# Side-chain preferences at the interface between a minibinder and a glutaredoxin

## The starting design

The starting design is a helical minibinder of 70 residues, modelled against the helical surface of a glutaredoxin from Protostomia.

Target sequence: MVKANKVVVFMKGVPEEPRCGFSNAVIKILEFHGLKPDVYSAHNVLDNEELRQDIKTFSDWPTIPQVYFNGEFIGGCDVLIKMHQNGELIEELKKIGIKSALLAAQEEKKE

Starting binder sequence: SPARMRRLIAEGFDITRDAARRGESVDVLRRRIEEAARRNPGVLSPREYRFRLDLGVALWEGLLEERRNQ

Predicted structure:
Amino acid sequence: MVKANKVVVFMKGVPEEPRCGFSNAVIKILEFHGLKPDVYSAHNVLDNEELRQDIKTFSDWPTIPQVYFNGEFIGGCDVLIKMHQNGELIEELKKIGIKSALLAAQEEKKE
Amino acid sequence: SPARMRRLIAEGFDITRDAARRGESVDVLRRRIEEAARRNPGVLSPREYRFRLDLGVALWEGLLEERRNQ
């Protein structure tokens, strides 16, 4: 069974040109962990008002951005920041089969 | 050390939230983040420092946008 699930982000703008500081922050975090744009899907809710409203209803979360791992709502900007700060984001990425660049760097250190 | 890095990261977010709350300019924000990193030499690589700065600016912008909509 192929896990088609990967990281899905609903944001204002696109990864190359975020239109909101919170959306920008989420993208910066994911890219710092080594997720290239071809590894995650980003959906610009500014292009589709129906999508913008539907995703808020689906997640029961009132704001954009929203981040999904394996179709499961992980959180918005604040949650991702906290998960990044406390190391949980590395573990959540591992659960979906993605090795964070931060974990890889730790495993390669030459002490 | 990982613990020292985590504390520096947390400090950066505190600086960012405080700057947005006080209405401080992006230049003030950048200087405060840079100063915190400078007080902890060797903890952040150049790539990590740039990331922290960019993230701080992005978050500061988001917080200001949020306040304008209230």

Most of the contact comes from the binder's helix 3. Near one end, Arg47 lies against target Phe32 and forms a hydrogen bond to its backbone, while Phe51 sits among target Lys28, Ile29, Phe32 and His84. In the middle of the helix, Leu55 meets target Ala25 and Ile29, and Ala58 meets target Asn24 and Ala25. Further along, Leu59 touches target Phe22 and Ile81, Leu63 touches the same phenylalanine, and Glu65 is hydrogen-bonded to the backbone of target Gly21. Helix 1 adds a smaller patch, where Ile9 reaches target Gln85 and Phe13 rests on target Ile81 and Gln85.

All structures here are computed, and every change in binding reflects a model's assessment of the interface rather than a measurement. Each mutant is compared with the parent, meaning the best design at that point. Substitutions always refer to the binder.

## Arg47 and the helix 1 patch

Under Arg47Phe, the interface with the target is predicted to become weaker. The phenylalanine still lies against target Phe32, but it cannot make the arginine's hydrogen bond to that residue's backbone. Pairing one aromatic ring with another apparently does not compensate for the lost polar link, and the parent keeps Arg47.

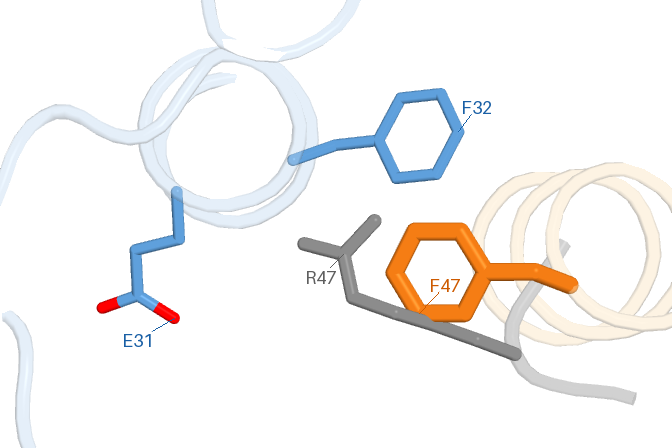
Arg47Phe beside target Glu31 and Phe32, with the old side chain in gray, the new one in orange and the target's residues in blue. Here and below, any dashes link polar atoms that lie close in one sampled model; the discussion ignores those that don't recur across predictions.

With Met5Pro, the modelled complex seems more tightly bound. Neither residue at this helix 1 position is in steady contact with the target, so the contacts do not explain the gain. Proline restricts the backbone and might alter how the helix begins, although that is conjecture. This mutant becomes the parent.

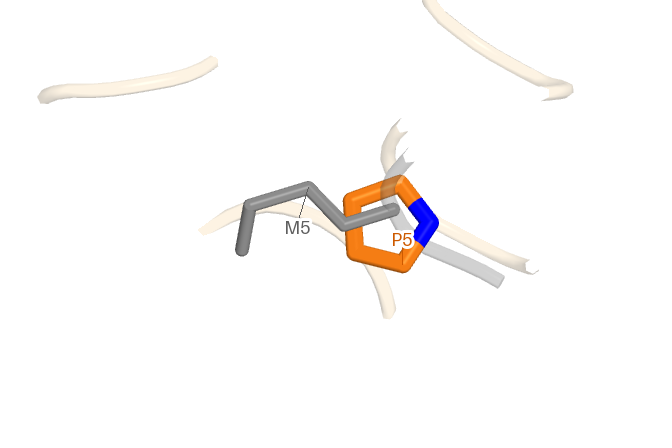
Met5Pro, with no target residue near enough to be drawn.

If the binder is given Ile9Leu, it is expected to bind the target about as well as before. In the present parent, Ile9 no longer holds steady contact with the target, whereas leucine, branched further from the backbone, reaches target Gln85. That contact seems to be worth little by itself, and the substitution is not retained at this stage.

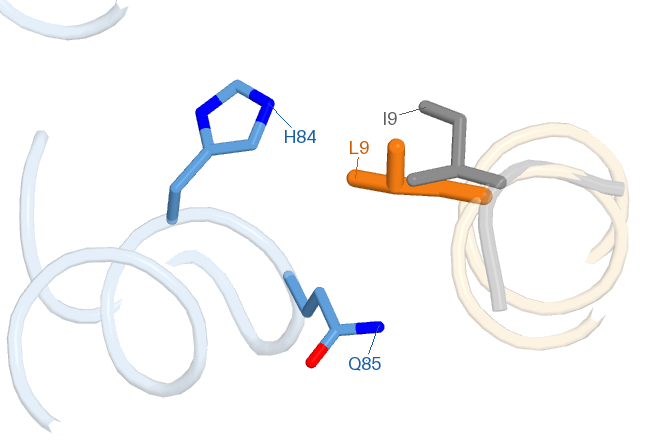
Ile9Leu with target His84 and Gln85.

Modelling suggests that, upon Arg6Asn, Ala10Gln and Arg47Tyr together, the binder loses affinity for the target. Positions 6 and 10 only graze target Gln85, before and after. Tyr47 stays against target Phe32 but, despite its hydroxyl group, does not reproduce the backbone hydrogen bond. The resemblance to Arg47Phe makes this a plausible cause, though the other substitutions may contribute. The parent is unchanged.

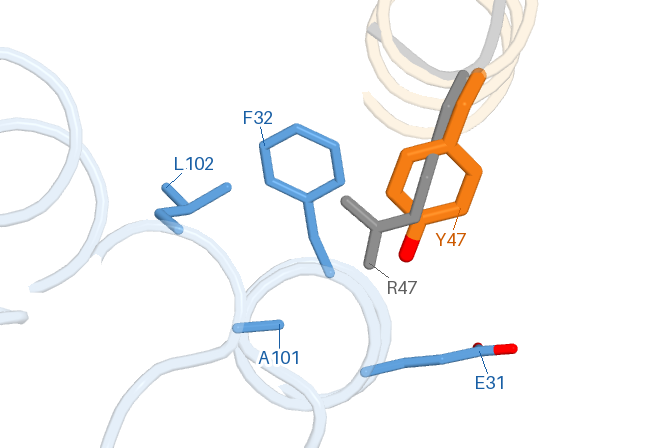
Arg47Tyr with target Glu31, Phe32, Ala101 and Leu102.

The combination of Pro2Glu, Ile9Leu and Phe13Leu renders the binder stickier toward the target in the model. Position 2 stays clear of the interface, Leu9 again reaches target Gln85, and Leu13 takes over the phenylalanine's contacts with target Ile81 and Gln85. Elsewhere, binder Leu59 loses a contact it has in the parent with target Ala25. A smaller nonpolar residue at position 13 may let helix 1 settle more comfortably, but no single substitution can be credited, and Ile9Leu alone makes little difference. All three pass into the new parent.

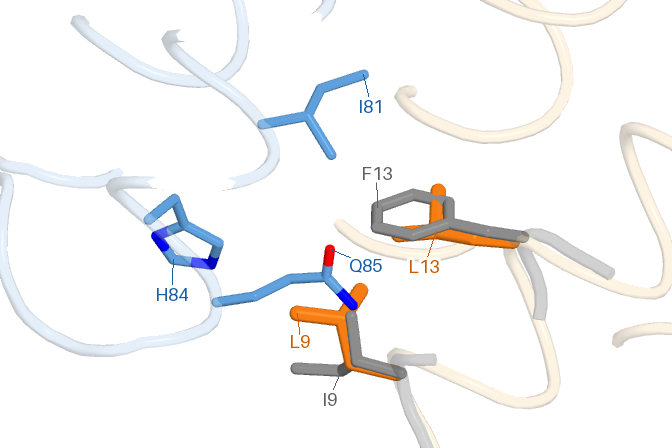
Phe13Leu and Ile9Leu with target Ile81, His84 and Gln85.

Under Ala10Lys, Glu48Ile and Leu59Ile, the predicted interface becomes weaker. Lys10 brushes target Gln85 much as the alanine does, and Ile48 lies against target Phe32 as the glutamate does. Ile59 keeps target Ile81 but loses target Phe22. The mutant also exchanges an acidic side chain for a nonpolar one and adds a positive charge, so the lost contact is only one possible explanation. None of the three is kept.

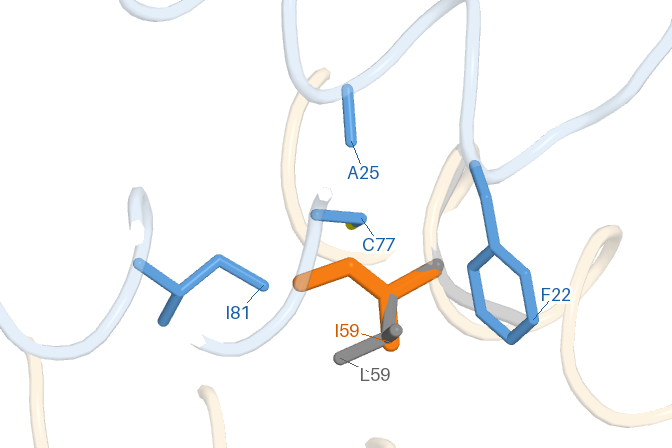
Leu59Ile with target Phe22, Ala25, Cys77 and Ile81.

With Glu2Pro, Leu13Phe and Arg47Glu, the computed complex seems much more loosely bound. Position 2 remains out of contact, the restored Phe13 touches target Ile81 but not Gln85, and binder Leu59 regains target Ala25. Glu47 loses the backbone hydrogen bond and makes only glancing contact with target Phe32. A carboxylate cannot donate a hydrogen bond as arginine does, and it may be repelled by the nearby target Glu31. Because two earlier substitutions are reversed at the same time, the loss cannot be assigned to position 47 alone. The parent stands.

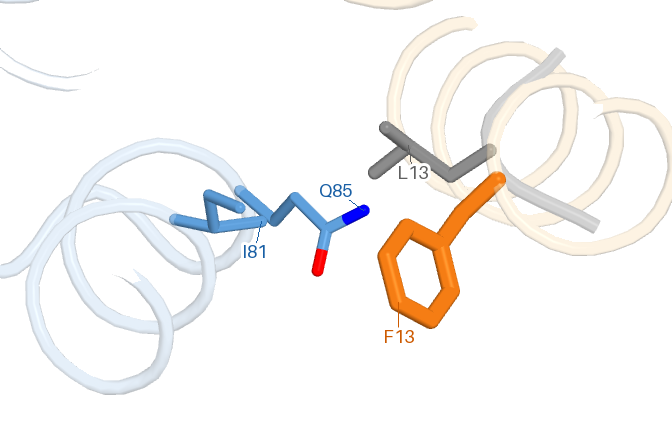
Leu13Phe with target Ile81 and Gln85.

## The contact face of helix 3

If the binder is given Glu61Ala, it will likely bind the target no differently, according to the model. The glutamate only skims target Gly21 and Asn24, and the alanine keeps a marginal contact with Gly21. Removing both length and charge has so little effect that this side chain appears to be peripheral. Glu61 stays in the parent.

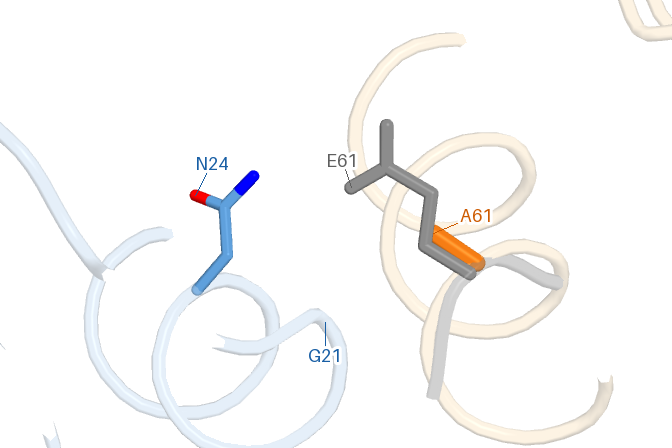
Glu61Ala with target Gly21 and Asn24.

Modelling suggests that, upon Phe51Leu, the binder loses much of its affinity for the target. Leucine still touches target Lys28, Phe32 and His84, but it no longer reaches target Ile29. Both side chains are hydrophobic, so the difference probably lies in size and shape: the broad, flat ring seems to fill this recess as the smaller, branched leucine cannot. Phe51 is retained.

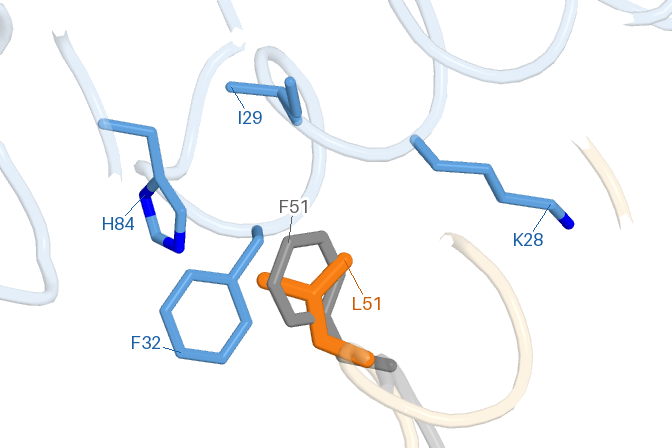
Phe51Leu with target Lys28, Ile29, Phe32 and His84.

On its own, Leu59Ile renders the binder no more or less sticky toward the target in the prediction. As before, isoleucine keeps target Ile81 and gives up target Phe22, a contact that therefore appears dispensable at this position. The earlier loss with Ala10Lys and Glu48Ile more likely stems from one or both of those substitutions, or from the combination. The parent keeps Leu59.

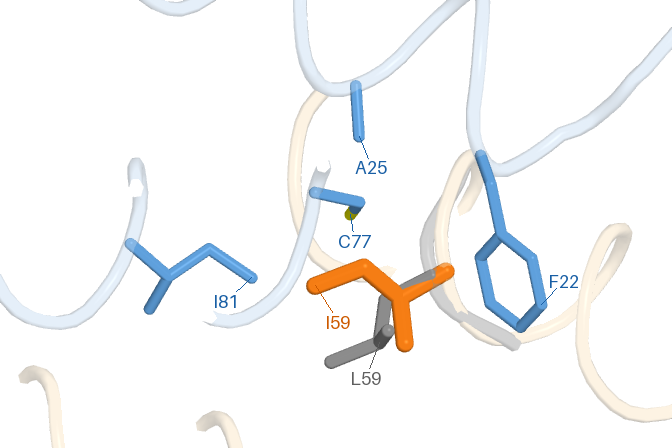
Leu59Ile with target Phe22, Ala25, Cys77 and Ile81.

Under Leu55Phe, the interface with the target is expected to weaken. The ring preserves the contacts with target Ala25 and Ile29 and extends to target Ile81. Touching more of the target is thus no guarantee of a better fit. The likely reading is that leucine already fills the space between the helices and a rigid ring crowds it. Leu55 remains.

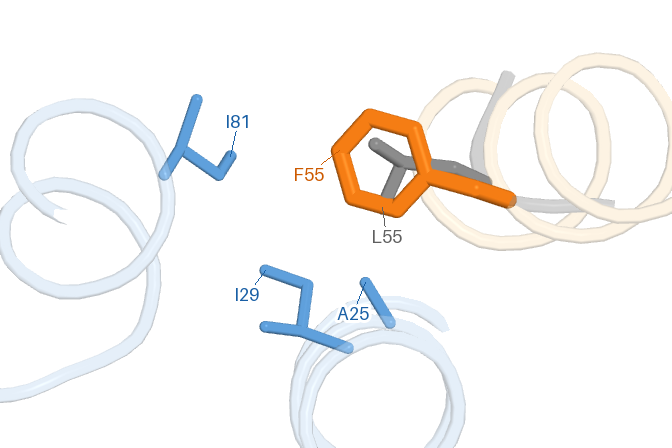
Leu55Phe with target Ala25, Ile29 and Ile81.

With Phe51Tyr, Leu63Gly and Glu65Thr, the predicted complex seems far more loosely bound. The model cannot place this mutant reliably, so its contacts are unknown. In the parent, Phe51 occupies the recess beside target Ile29, Leu63 covers target Phe22, and Glu65 touches target Cys20 while bonding to the backbone of target Gly21. The substitutions add a hydroxyl to a largely nonpolar site, replace a hydrophobic side chain with helix-destabilising glycine, and shorten a hydrogen-bonding partner. Any of these could matter, and none is carried forward.

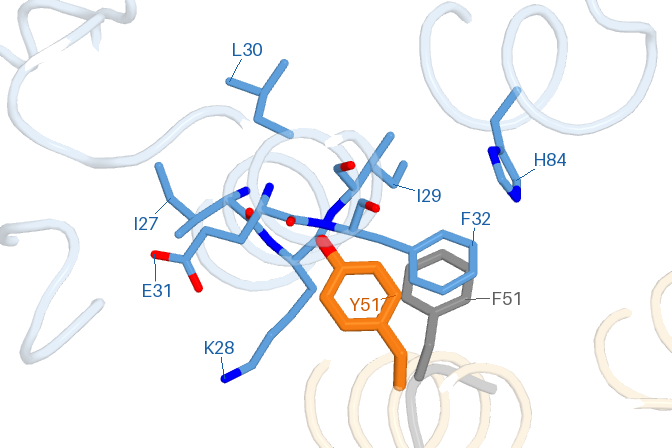
Phe51Tyr, with the mutant laid onto the parent's pose, beside target residues Ile27 to Phe32 and His84.

If the binder is given Ala58Val, it is predicted to bind the target much worse. Valine keeps the contacts with target Asn24 and Ala25 and adds target Lys28, while binder Leu59 picks up target Ala25. The two helices approach closely here, and the extra methyl groups probably disturb that fit. Valine's β-branching also suits a helix less well than alanine does. The parent keeps Ala58.

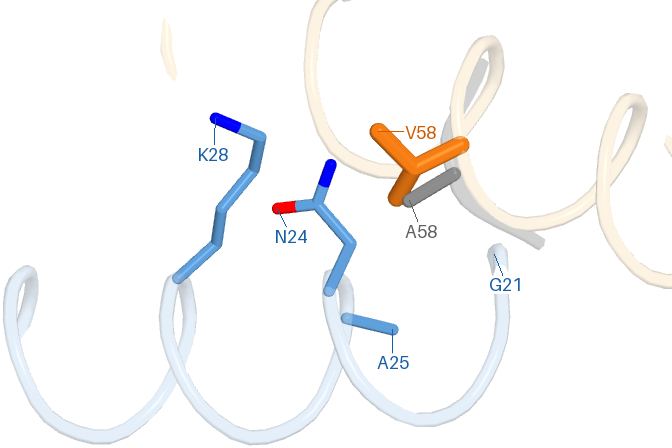
Ala58Val with target Gly21, Asn24, Ala25 and Lys28.

## The surface around target Ile81 and Phe22

Modelling suggests that, upon Leu13Arg, the binder suffers a large loss of affinity for the target. The arginine forms a hydrogen bond to target Gln85 but gives up leucine's nonpolar contacts with that residue and with target Ile81. Binder Leu59 again meets target Ala25. A hydrogen bond that must compete with water seems a poor exchange for hydrophobic packing, particularly when it brings a charge next to a nonpolar patch. Leu13 stays.

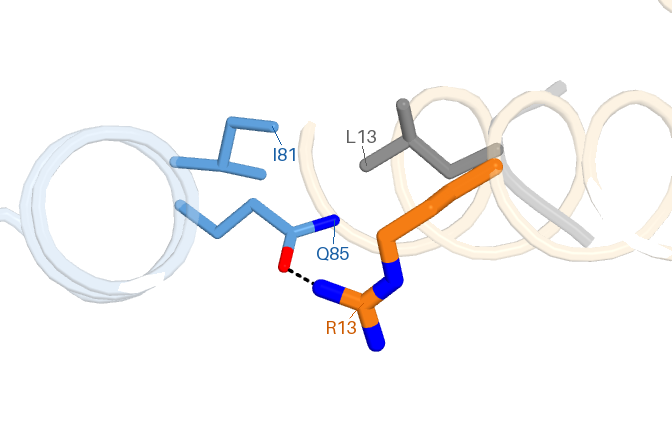
Leu13Arg with target Ile81 and Gln85.

In the model, Leu63Lys renders the binder far less sticky toward the target. Leucine rests against the ring of target Phe22, whereas lysine hardly reaches it. The effect extends to helix 1, where binder Leu9 loses target Gln85, which may indicate a shift of the whole binder. Target Phe22 appears to need nonpolar cover from this position more than from position 59, and Leu63 is retained.

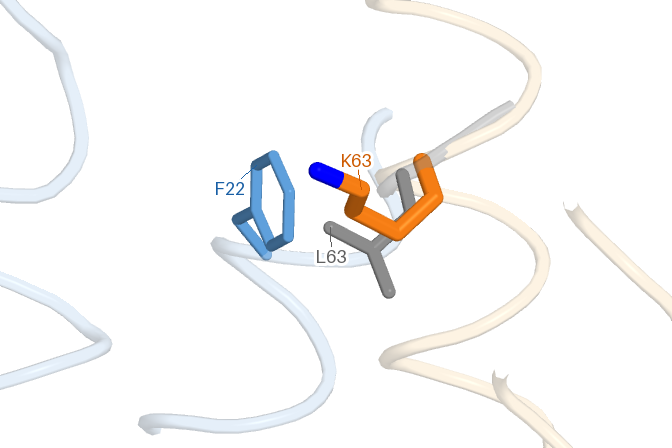
Leu63Lys with target Phe22.

Under Leu59Ala, Leu63Phe and Glu65Ala, the computed interface becomes much weaker. No dependable arrangement of the complex emerges, so only the parent's contacts can guide interpretation. Alanine at 59 removes most of the side chain that meets target Phe22 and Ile81, phenylalanine at 63 changes the shape presented to Phe22, and alanine at 65 offers no side-chain partner for the backbone of target Gly21. Their separate effects cannot be resolved, and the parent is unchanged.

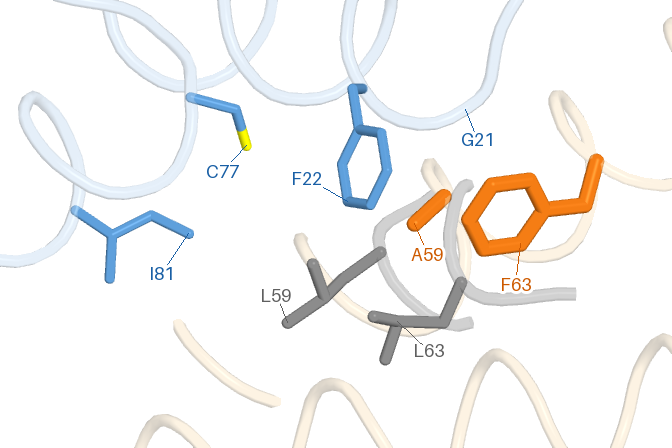
Leu59Ala and Leu63Phe with target Gly21, Phe22, Cys77 and Ile81.

## Around target Gly21 and Ala25, and the binder's helix 2

With Glu61Arg, the modelled complex seems just as tightly bound. Arginine lies against target Gly21, where the glutamate only skims Gly21 and Asn24. Since glutamate, alanine and arginine all fare alike, the target appears largely indifferent to size and charge at this position. The substitution is not adopted.

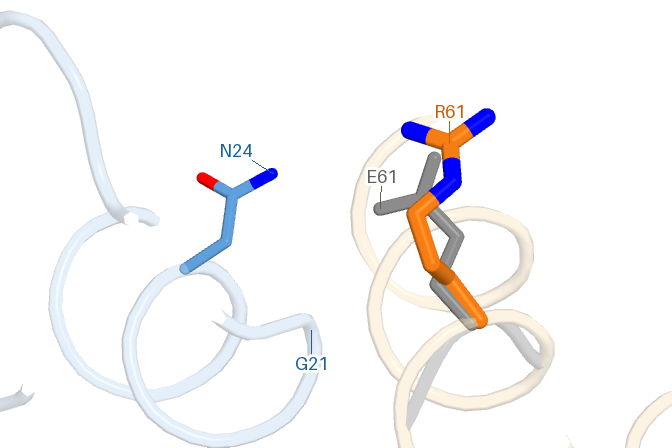
Glu61Arg with target Gly21 and Asn24.

If the binder is given Leu9Ile, Leu55Trp and Gly62Phe, it is expected to bind the target far worse. The mutant's position on the target is too uncertain for contacts to be read. In the parent, Leu9 touches target Gln85, Leu55 fits against target Ala25 and Ile29, and Gly62 passes just within reach of target Gly21 and Phe22. Two large rings now occupy the contact face, and crowding would be consistent with the result for Leu55Phe, although no substitution is isolated here. The parent stands.

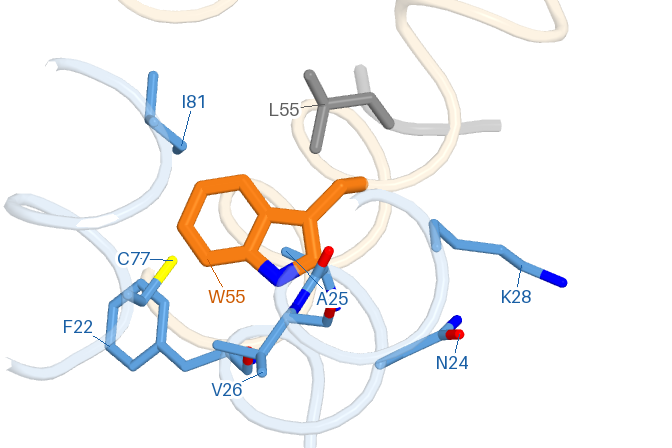
Leu55Trp, with the mutant laid onto the parent's pose, beside target Phe22, Asn24, Ala25, Val26, Lys28, Cys77 and Ile81.

Modelling suggests that, upon Ile33Leu, the binder gains affinity for the target. This position lies in helix 2, and neither side chain makes steady contact with the target. Binder Arg47, however, gains a hydrogen bond to the backbone of target Glu31. Leucine may adjust the binder's internal packing so that helix 3 is better presented, though such an indirect effect can only be inferred. This mutant becomes the parent.

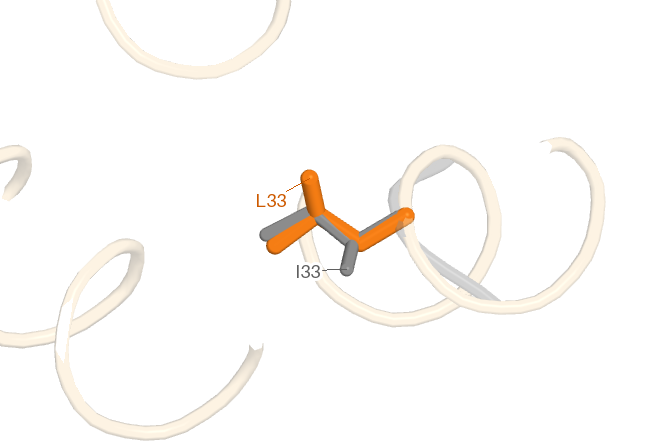
Ile33Leu, with no target residue near enough to be drawn.

## What the target asks of a binder

The best design overall carries Pro2Glu, Met5Pro, Ile9Leu, Phe13Leu and Ile33Leu. It is predicted to bind far better than the starting design, and its interface is modelled with confidence.

Final binder sequence: SEARPRRLLAEGLDITRDAARRGESVDVLRRRLEEAARRNPGVLSPREYRFRLDLGVALWEGLLEERRNQ

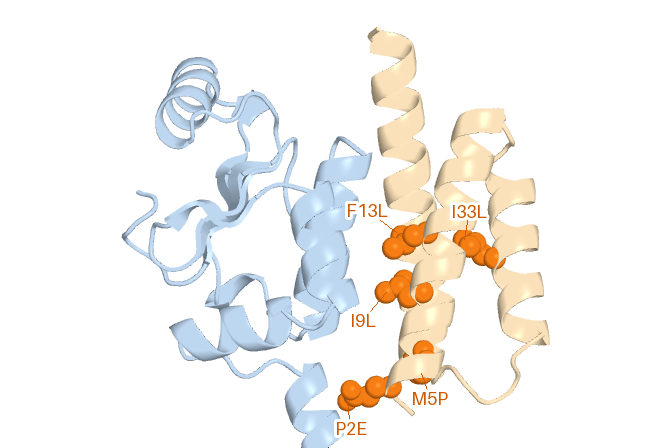
The whole final complex, with the target in pale blue, the binder in pale orange and the side chains that differ from the start as orange spheres.

Helix 3 carries most of the interface and keeps its original sequence. The predictions favor arginine at binder position 47, where it bonds to the backbone of target Glu31 and Phe32, and phenylalanine at 51, in the recess formed by target Lys28, Ile29, Phe32 and His84. They favor leucine at 55 against target Ala25 and Ile29, a residue as small as alanine at 58 opposite target Asn24 and Ala25, and leucine at 63 over target Phe22. Position 59 accepts leucine or isoleucine against target Ile81, and position 61 tolerates very different side chains. Binder Glu48, Asp54, Glu65 and Glu66 also meet the target, at Phe32, Lys28, Cys20 and Gly21, and Phe22 respectively, but their individual contributions are untested.

On helix 1, the favored design presents leucines at 9 and 13 to target Gln85, although the Leu13 contact with target Ile81 is no longer evident in the final complex. Positions away from the target, such as 5 and 33, also merit attention, since substitutions there improve predicted binding without touching it.

The predictions argue against added bulk at 55 and 58, a smaller side chain at 51, positive charge at 13 or 63, and replacements at 47 that forfeit the backbone hydrogen bond. They favor side chains that match the space and polarity of each site, even where another residue would touch more of the target.